The binder covers a surface made mostly of β-strands, with an adjoining loop and a helix at its edge, on a heme NO-binding domain-containing protein from Jannaschia. It is a nanobody of 121 residues, numbered sequentially rather than by an antibody scheme.

Target sequence: MHGMICKSLEGYVISAHGKDVWAAIARDAEVGIDGFEAMQSYPNEVFAAAQTAAAKRLGRDRLQLMEDIGIWICTHPPLQPVRRLFRFIGTSFRDLVLSLDEVEARARMAVPELELPIFHLCQVDDVEFEVQCTWPIPGASGLLTGILRTLADEYGALAMIEIDATQKVSAGWVEIVSIQLFDEDFQAPQAFSLGGAA

Starting nanobody: QVQLQESGGGLVQPGGSLRLSCAASGRINSKNGMSWFRQAPGKEREFVATAFPPGFPNFYADSVQGRFTVSRDNAKNTVYLQMNSLKPEDTAVYYCAIIQLDSGLRTTDYWGQGTQVTVSS

Modelled complex:
């Protein structure tokens, strides 16, 4: 697990609950370190232990914790490189959704050790989409939900985003997120040209 | 509650084929995958394959990739495991399962009773 992902969990906990709460979580998880480093890789079980310990101590559902982390990633300035992987794709929320299955490959080109979930997009109809998230640890659907809800608001889109299913596979998890796009231009900023002529 | 019932196990020679079925009853989330696991004598239970609803790829353990095919009949709430090119090491009790995250920190697991597959000359 890449240190940027691990640091997102630590950063969220410190920001929302303080350093003392994070220190207790790190101790409960028995990870043997004071904190994560963004440029270091960690075993998946280290991140999974920290995730479980955080959820337990905070009294949170695992998926709810991961949703909070997804929101924090999109709103916290030091994590802008991670956030840009999702925002880079286009000018509308629909463009973002239609490009979700490219995110992991694009991220890996920028940071070869980065281990984002693999997304498979299935367009059910013109306004309904389903995303299969594949990841070695549980919680990718929560993470994606937090990111998508934050970015939908930023693009001014009205969308419903739900976690439909979770399933253990081999050495990992598959999780399904549904997206229903009610209005992709609900509160679009000025979409017309402001007159770029001199 | 979900109840799972496997069938189709038996004795088969190496290189042979066998088709397992798992019927699910009760309230089942139609978007969940349905899995096969197996347990050989003296070994831990291991993942074999998962069938997902149409539009998504299915998943296979490396040891069965290319030899086993999983499929799903949504109308019957039934998952199938087509096992081809069977080897002695495929000998195990095969279990149907649905393993999902619960609202807590654990999984909610539904398991069938198992069906014996024996690959022997």
């Amino acid at each position: 697990m890449h240190g940027m992902i691990c640091k997102s969990l630590e950063g969220y906990v410190i920001s929302a609950h303080g350093k003392d709460v994070w220190a207790a979580i790190a101790r409960d998880a028995e990870v043997g370190i004071d904190g994560f480093e963004a440029m270091q890789s960690y075993p998946n079980e280290v991140f999974a232990a920290a995730q479980t310990a955080a959820a337990k101590r905070l009294g949170r559902d695992r998926l709810q914790l991961m949703e909070d982390i997804g929101i924090w990633i999109c709103t916290h300035p030091p994590l802008q490189p991670v956030r840009r992987l999702f925002r880079f794709i286009g000018t509308s929320f629909r463009d973002l959704v239609l490009s979700l299955d490219e995110v992991e490959a694009r991220a890996r080109m920028a940071v070869p050790e980065l281990e984002l979930p693999i997304f498979h997009l299935c367009q059910v109809d013109d306004v309904e989409f389903e995303v299969q998230c594949t990841w070695p640890i549980p919680g990718a659907s929560g993470l994606l939900t937090g990111i998508l809800r934050t970015l939908a608001d930023e693009y001014g889109a009205l969308a419903m985003i739900e976690i439909d299913a979770t399933q253990k596979v081999s050495a990992g998890w598959v999780e399904i997120v549904s997206i229903q796009l009610f209005d992709e231009d609900f509160q679009a900023p000025q979409a017309f040209s402001l007159g770029g002529a001199a | 509650q979900v109840q799972l019932q496997e069938s189709g196990g038996g004795l088969v020679q190496p290189g042979g084929s066998l088709r397992l079925s798992c019927a699910a009853s009760g309230r089942i989330n139609s978007k969940n995958g349905m899995s096969w696991f197996r347990q050989a004598p003296g070994k831990e239970r291991e993942f074999v394959a998962t069938a997902f609803p149409p539009g998504f790829p299915n998943f296979y353990a490396d040891s069965v990739q290319g030899r086993f095919t999983v499929s799903r009949d949504n109308a019957k709430n039934t998952v199938y495991l087509q096992m081809n090119s069977l080897k002695p090491e495929d000998t195990a009790v095969y279990y149907c399962a649905i393993i999902q995250l619960d609202s807590g920190l654990r999984t909610t697991d539904y398991w069938g009773q198992g069906t014996q597959v024996t690959v022997s000359s």

All structures and binding effects are computed, and none has been checked by experiment. Each round makes replacements in the nanobody and is compared with the reference, the best design up to that point.

## Round 1

Met34Ile with Pro54Arg scores above the starting design and becomes the reference. Position 34 in CDR1 has no stable contact with either side chain. In CDR2, Pro54 also lacks one, whereas Arg54 lies against target Glu130 and forms a salt bridge with it. This charge pairing is the likeliest source of the gain.

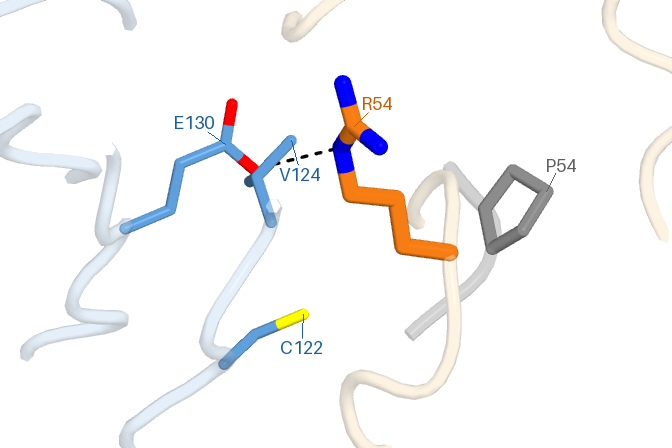
Pro54Arg near target Cys122, Val124 and Glu130, with the old side chain gray, the new one orange and target residues blue. The close-ups each come from a single predicted structure, whose polar contacts are dashed; the discussion ignores those that don't recur across predictions.

## Round 2

Asn32Ala with Leu101Glu is predicted to bind better, and both are kept. In CDR1, Ala32 only grazes target Ala165, where the asparagine rested. In CDR3, Glu101 gives up leucine's hydrophobic contacts with target Leu63 and Pro138, stays against Trp173, bonds backbone to backbone with Thr166 and forms a salt bridge with Arg62. These polar links may help, though hydrogen bonds elsewhere also rearrange.

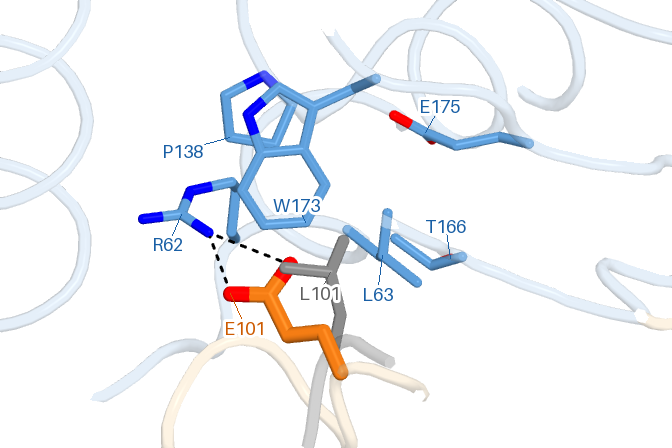
Leu101Glu among target Arg62, Leu63, Pro138, Thr166 and Trp173.

## Round 3

Asn29Lys with Phe56Arg scores far below the reference and yields no reliable model of the complex. In the reference, Asn29 in CDR1 hydrogen-bonds to the backbone of target Asp164, while Phe56 in CDR2 spreads across target His120, Cys122, Glu130, Val131, Gln132 and Ile176. A flexible, charged chain probably substitutes poorly for that flat ring.

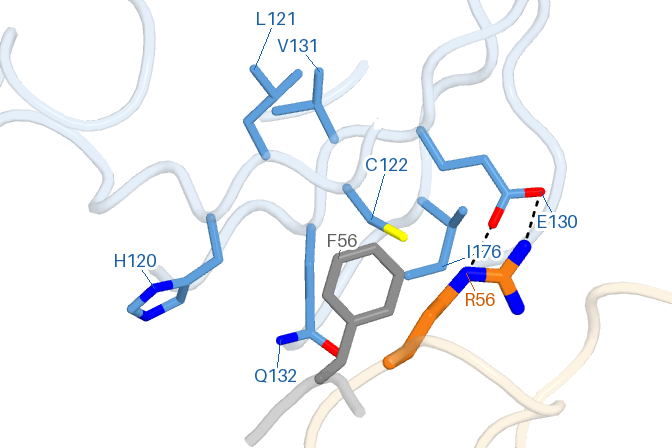
Phe56Arg near target His120, Cys122, Glu130, Val131, Gln132 and Ile176.

## Round 4

With Thr50Asn and Phe59His, both in CDR2, the design is predicted to bind worse. Asn50 makes fuller contact with target Val169 than threonine does. His59 keeps target Val169 and Val174 but loses Thr134, suggesting that a smaller, more polar ring covers this patch less well.

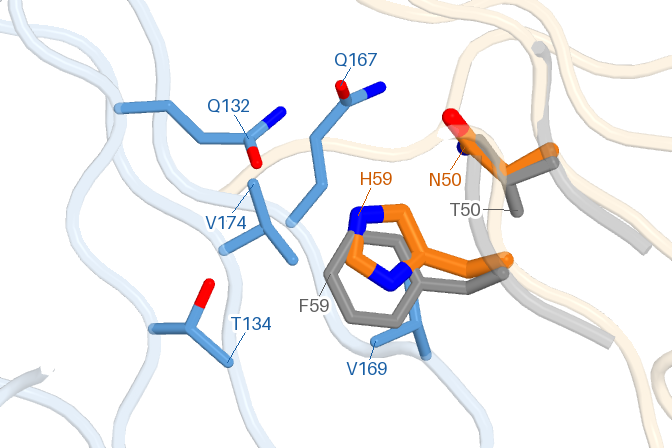
Phe59His and Thr50Asn near target Thr134, Val169 and Val174.

## Round 5

Asn29Ser with Pro57Ala scores below the reference. The shorter Ser29 loses the hydrogen bond to target Asp164. In CDR2, Ala57 retains the backbone bond to target Gln132 but lacks proline's contact with His120, which the binder's Phe56 also loses. Either replacement could be responsible.

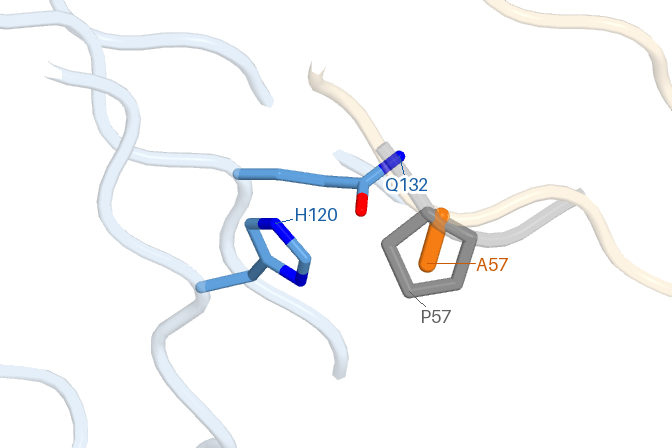
Pro57Ala beside target His120 and Gln132.

## Round 6

Gly33Asn with Phe56Lys is predicted to bind far worse, and its placement on the target is uncertain. Gly33 in CDR1 bonds through its backbone to target Gln167, an approach that may leave little room for a side chain. Lys56 again puts a positive charge in place of the broadly packed ring.

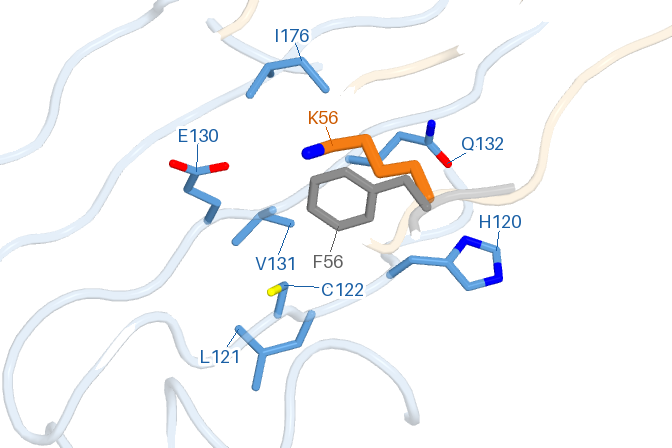
Phe56Lys, overlaid on the earlier design's pose, near target His120, Cys122, Val131 and Ile176.

## Round 7

Phe52Tyr with Ser103Gly scores above the reference and takes its place. In CDR2, Tyr52 preserves the ring contacts with target Val174 and Ile176 and adds a hydrogen bond to Gln167. In CDR3, Gly103 drops serine's contact with target Asp61 and only brushes Arg62. The added bond is a plausible benefit, but glycine's flexibility could also contribute.

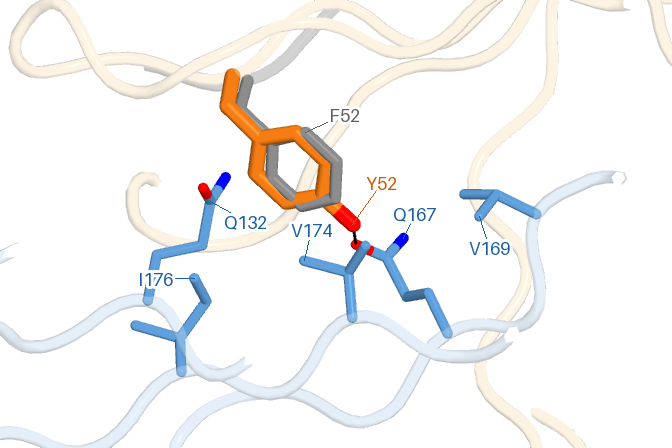
Phe52Tyr near target Gln167, Val174 and Ile176.

## Round 8

Asn29His with Tyr52Arg falls far below the reference, with no dependable binding arrangement. The pair removes the asparagine that bonds to target Asp164 and the ring that rests on target Val174 and Ile176. Arginine's charge is probably ill suited to those nonpolar side chains.

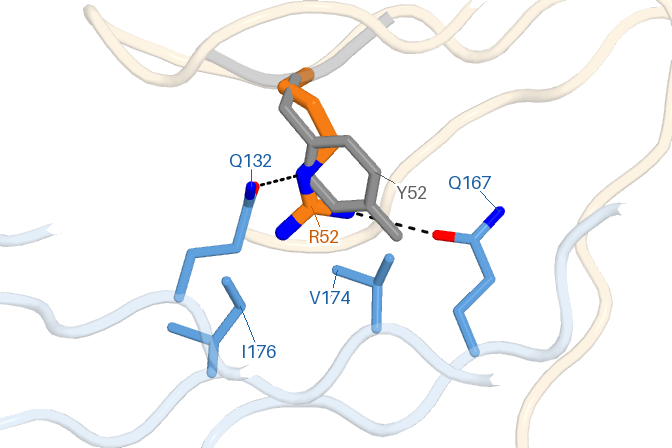
Tyr52Arg near target Gln132, Gln167, Val174 and Ile176.

## Round 9

Lys31Val with Phe59Ile is predicted to bind far worse. In CDR1, Val31 touches target Asp164 and Ile176 but cannot reproduce lysine's salt bridges with Glu128 and Asp164. Ile59 still meets target Val169 and Val174 but misses Gln132 and Thr134. Lost charge pairing and reduced coverage may both count.

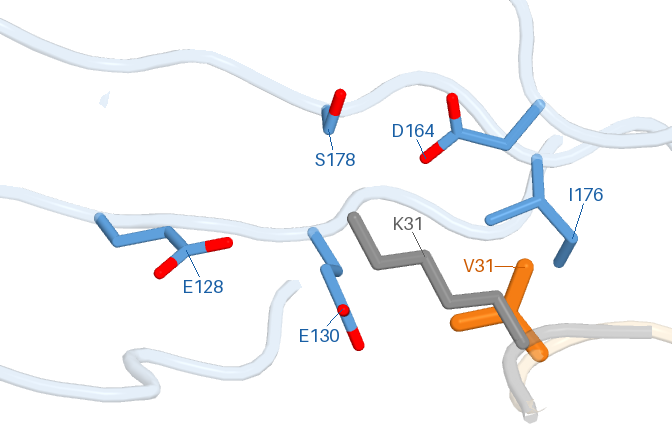
Lys31Val near target Glu128, Glu130, Asp164 and Ile176.

## Round 10

Pro57Val with Asp102Gly scores below the reference. Val57 keeps proline's contacts with target His120 and Gln132, and Gly102 in CDR3 gains a backbone bond to target Thr166, which aspartate hardly reaches. The binder's Arg54 loses its packing against target Glu130, but the contacts do not clearly explain the decline.

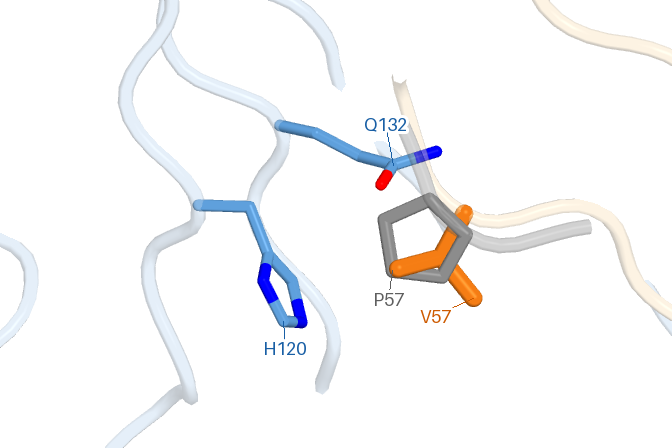
Pro57Val beside target His120 and Gln132.

## Round 11

The adjacent replacements Phe56Tyr and Pro57Phe score far below the reference. The nanobody shifts: Tyr56 retains only target Cys122, while Phe57 takes over much of the surface that Phe56 covered. The binder's Lys31 also loses its salt bridge with target Glu128. The added bulk appears to displace the loop at a cost to the wider interface.

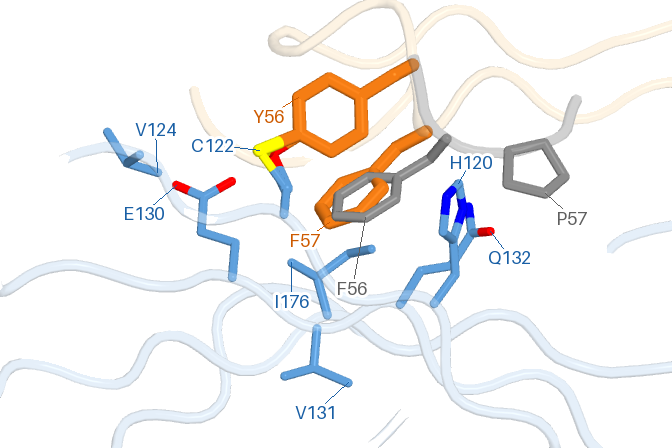
Phe56Tyr and Pro57Phe near target His120, Cys122, Glu130, Val131, Gln132 and Ile176.

## Round 12

Tyr52Phe with Ile99Val scores about level with the reference, which is retained. Phe52 loses the hydrogen bond to target Gln167 but still rests on Val174 and Ile176. In CDR3, Val99 keeps isoleucine's backbone bond to target Gln167. The ring at 52 thus seems more important than its hydroxyl, which weakens the hydrogen-bond explanation of round 7.

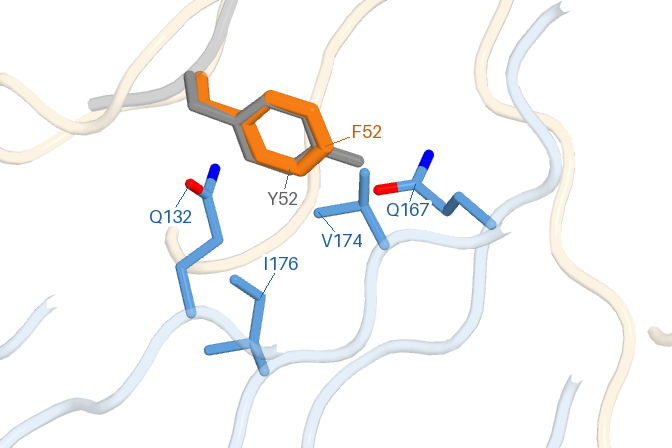
Tyr52Phe near target Gln167, Val174 and Ile176.

## Round 13

Gly33Leu with Thr50Val is predicted to bind far worse and cannot be placed reliably on the target. Thr50 makes only marginal contact with target Val169, and valine is similar in size. Leucine is the likelier cause, since it may crowd the backbone approach of position 33 to target Gln167.

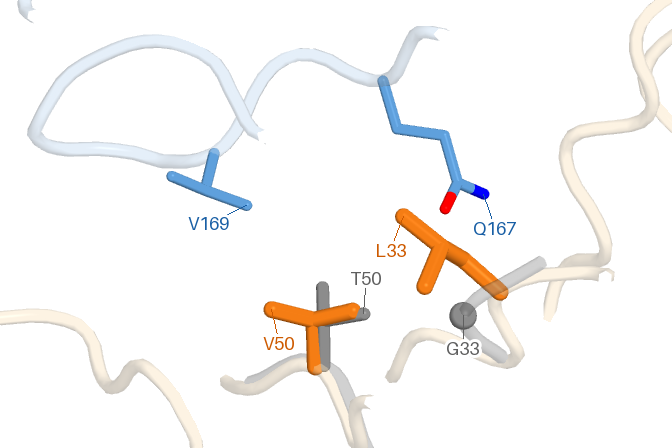
Gly33Leu and Thr50Val, overlaid on the earlier design's pose, near target Gln167 and Val169.

## Round 14

Lys31Glu with Phe59Ser scores far below the reference, without a trustworthy model of the complex. Glutamate would be expected to repel target Glu128, Glu130 and Asp164, which surround the lysine. Serine is also too small to span phenylalanine's patch on target Gln132, Thr134, Val169 and Val174.

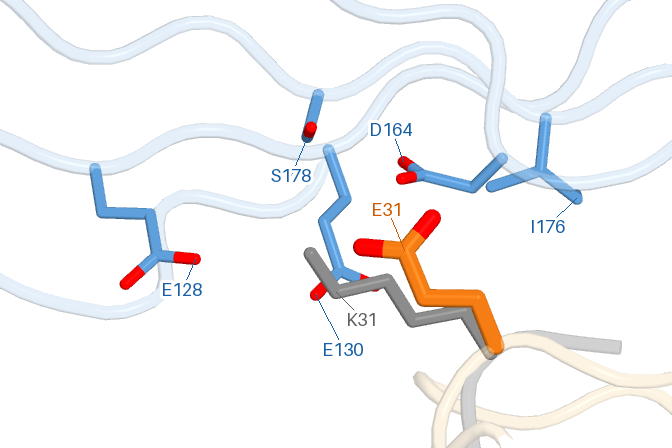
Lys31Glu, overlaid on the earlier design's pose, near target Glu128, Glu130 and Asp164.

## Round 15

For Asn29Tyr with Ile99Asn, the prediction is worse binding. Tyr29 makes no lasting contact in place of the bond to target Asp164. Asn99 loses the backbone bond to target Gln167, perhaps because the polar side chain changes how CDR3 sits.

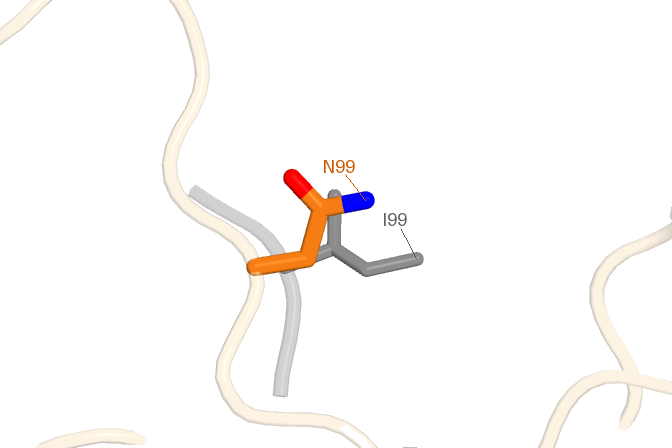
Ile99Asn, with no target residue close enough to be drawn.

## Round 16

Glu101Val with Gly103Phe leaves the predicted binding about unchanged, and neither is kept. Val101 preserves the backbone bonds to target Thr166 and the contact with Trp173. Glu101's salt bridge to target Arg62 is already absent in the reference, so its charge appears dispensable. Phe103 lies against target Arg62, Leu63, Pro138, Thr166 and Trp173, far more surface than glycine reaches, yet the pair brings no net gain.

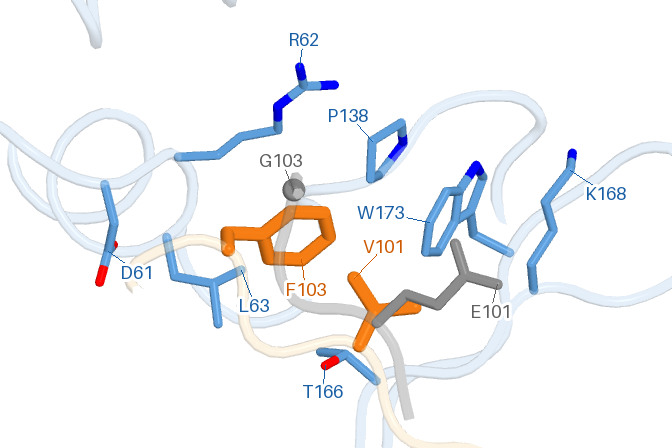
Gly103Phe and Glu101Val near target Arg62, Leu63, Pro138, Thr166 and Trp173.

## Round 17

Asn29Ala with Ile99Leu scores below the reference. Leu99 maintains the backbone bond to target Gln167, whereas Ala29 loses the bond to target Asp164, making it the more evident cost. The binder's framework Phe47 also loses contact with target Val169.

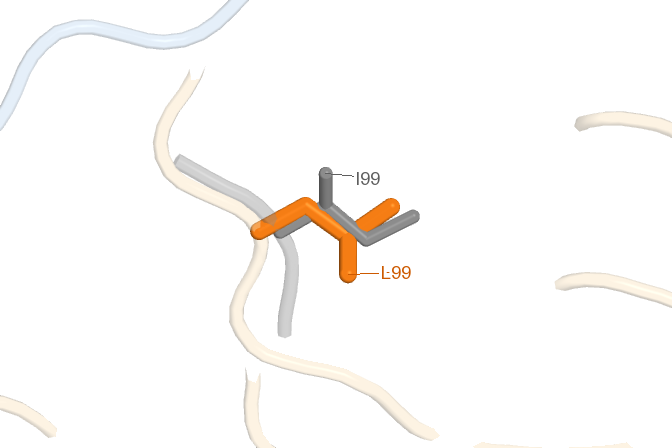
Ile99Leu, with no target residue near enough to appear.

## Round 18

Phe59Asn with Gln100Tyr is predicted to bind far worse. Asn59 holds none of phenylalanine's contacts. In CDR3, Tyr100 loses glutamine's contact with target Ala165 and its hydrogen bond to the Thr166 backbone. The binder's Phe47 and Tyr52 lose contacts too, suggesting a wider loosening.

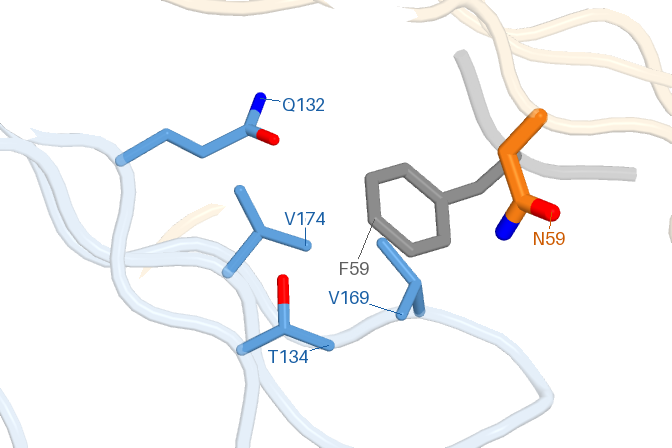
Phe59Asn near target Gln132, Thr134, Val169 and Val174.

## Final design

The best design is the one from round 7, which scores far above the start and has a confidently modeled interface. It carries Asn32Ala, Met34Ile, Phe52Tyr, Pro54Arg, Leu101Glu and Ser103Gly.

Final nanobody: QVQLQESGGGLVQPGGSLRLSCAASGRINSKAGISWFRQAPGKEREFVATAYPRGFPNFYADSVQGRFTVSRDNAKNTVYLQMNSLKPEDTAVYYCAIIQEDGGLRTTDYWGQGTQVTVSS

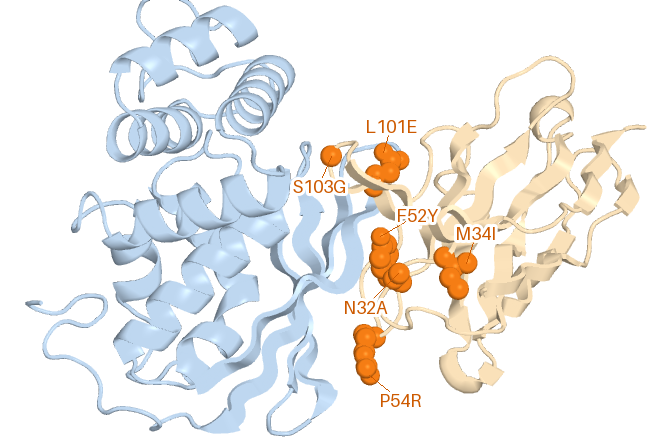
The whole final complex, with the target pale blue, the binder pale orange and the side chains that differ from the start as orange spheres.

## What the predictions favor

Because replacements come in pairs, preferences at single positions are inferences. The predictions favor an aromatic CDR2: Phe56 over target His120, Cys122 and Glu130 to Gln132, Phe59 over target Thr134, Val169 and Val174, and tyrosine or phenylalanine at 52 against target Val174 and Ile176. Proline is preferred at binder position 57. The target's acidic cluster of Glu128, Glu130 and Asp164 is best met by positive side chains, the binder's Lys31 and Arg54.

Along target Asp164 to Gln167, the models favor hydrogen bonds from the side chains of binder Asn29 and Gln100 and the backbones of Gly33, Ile99 and Glu101. Valine appears tolerated at binder positions 99 and 101, and extra packing from 103 shows no clear benefit.

The changes to avoid in the binder are positive charge at 52 or 56, added bulk at 56 and 57 together, smaller or more polar residues at 59, any side chain at 33, and the loss of Asn29 or Lys31.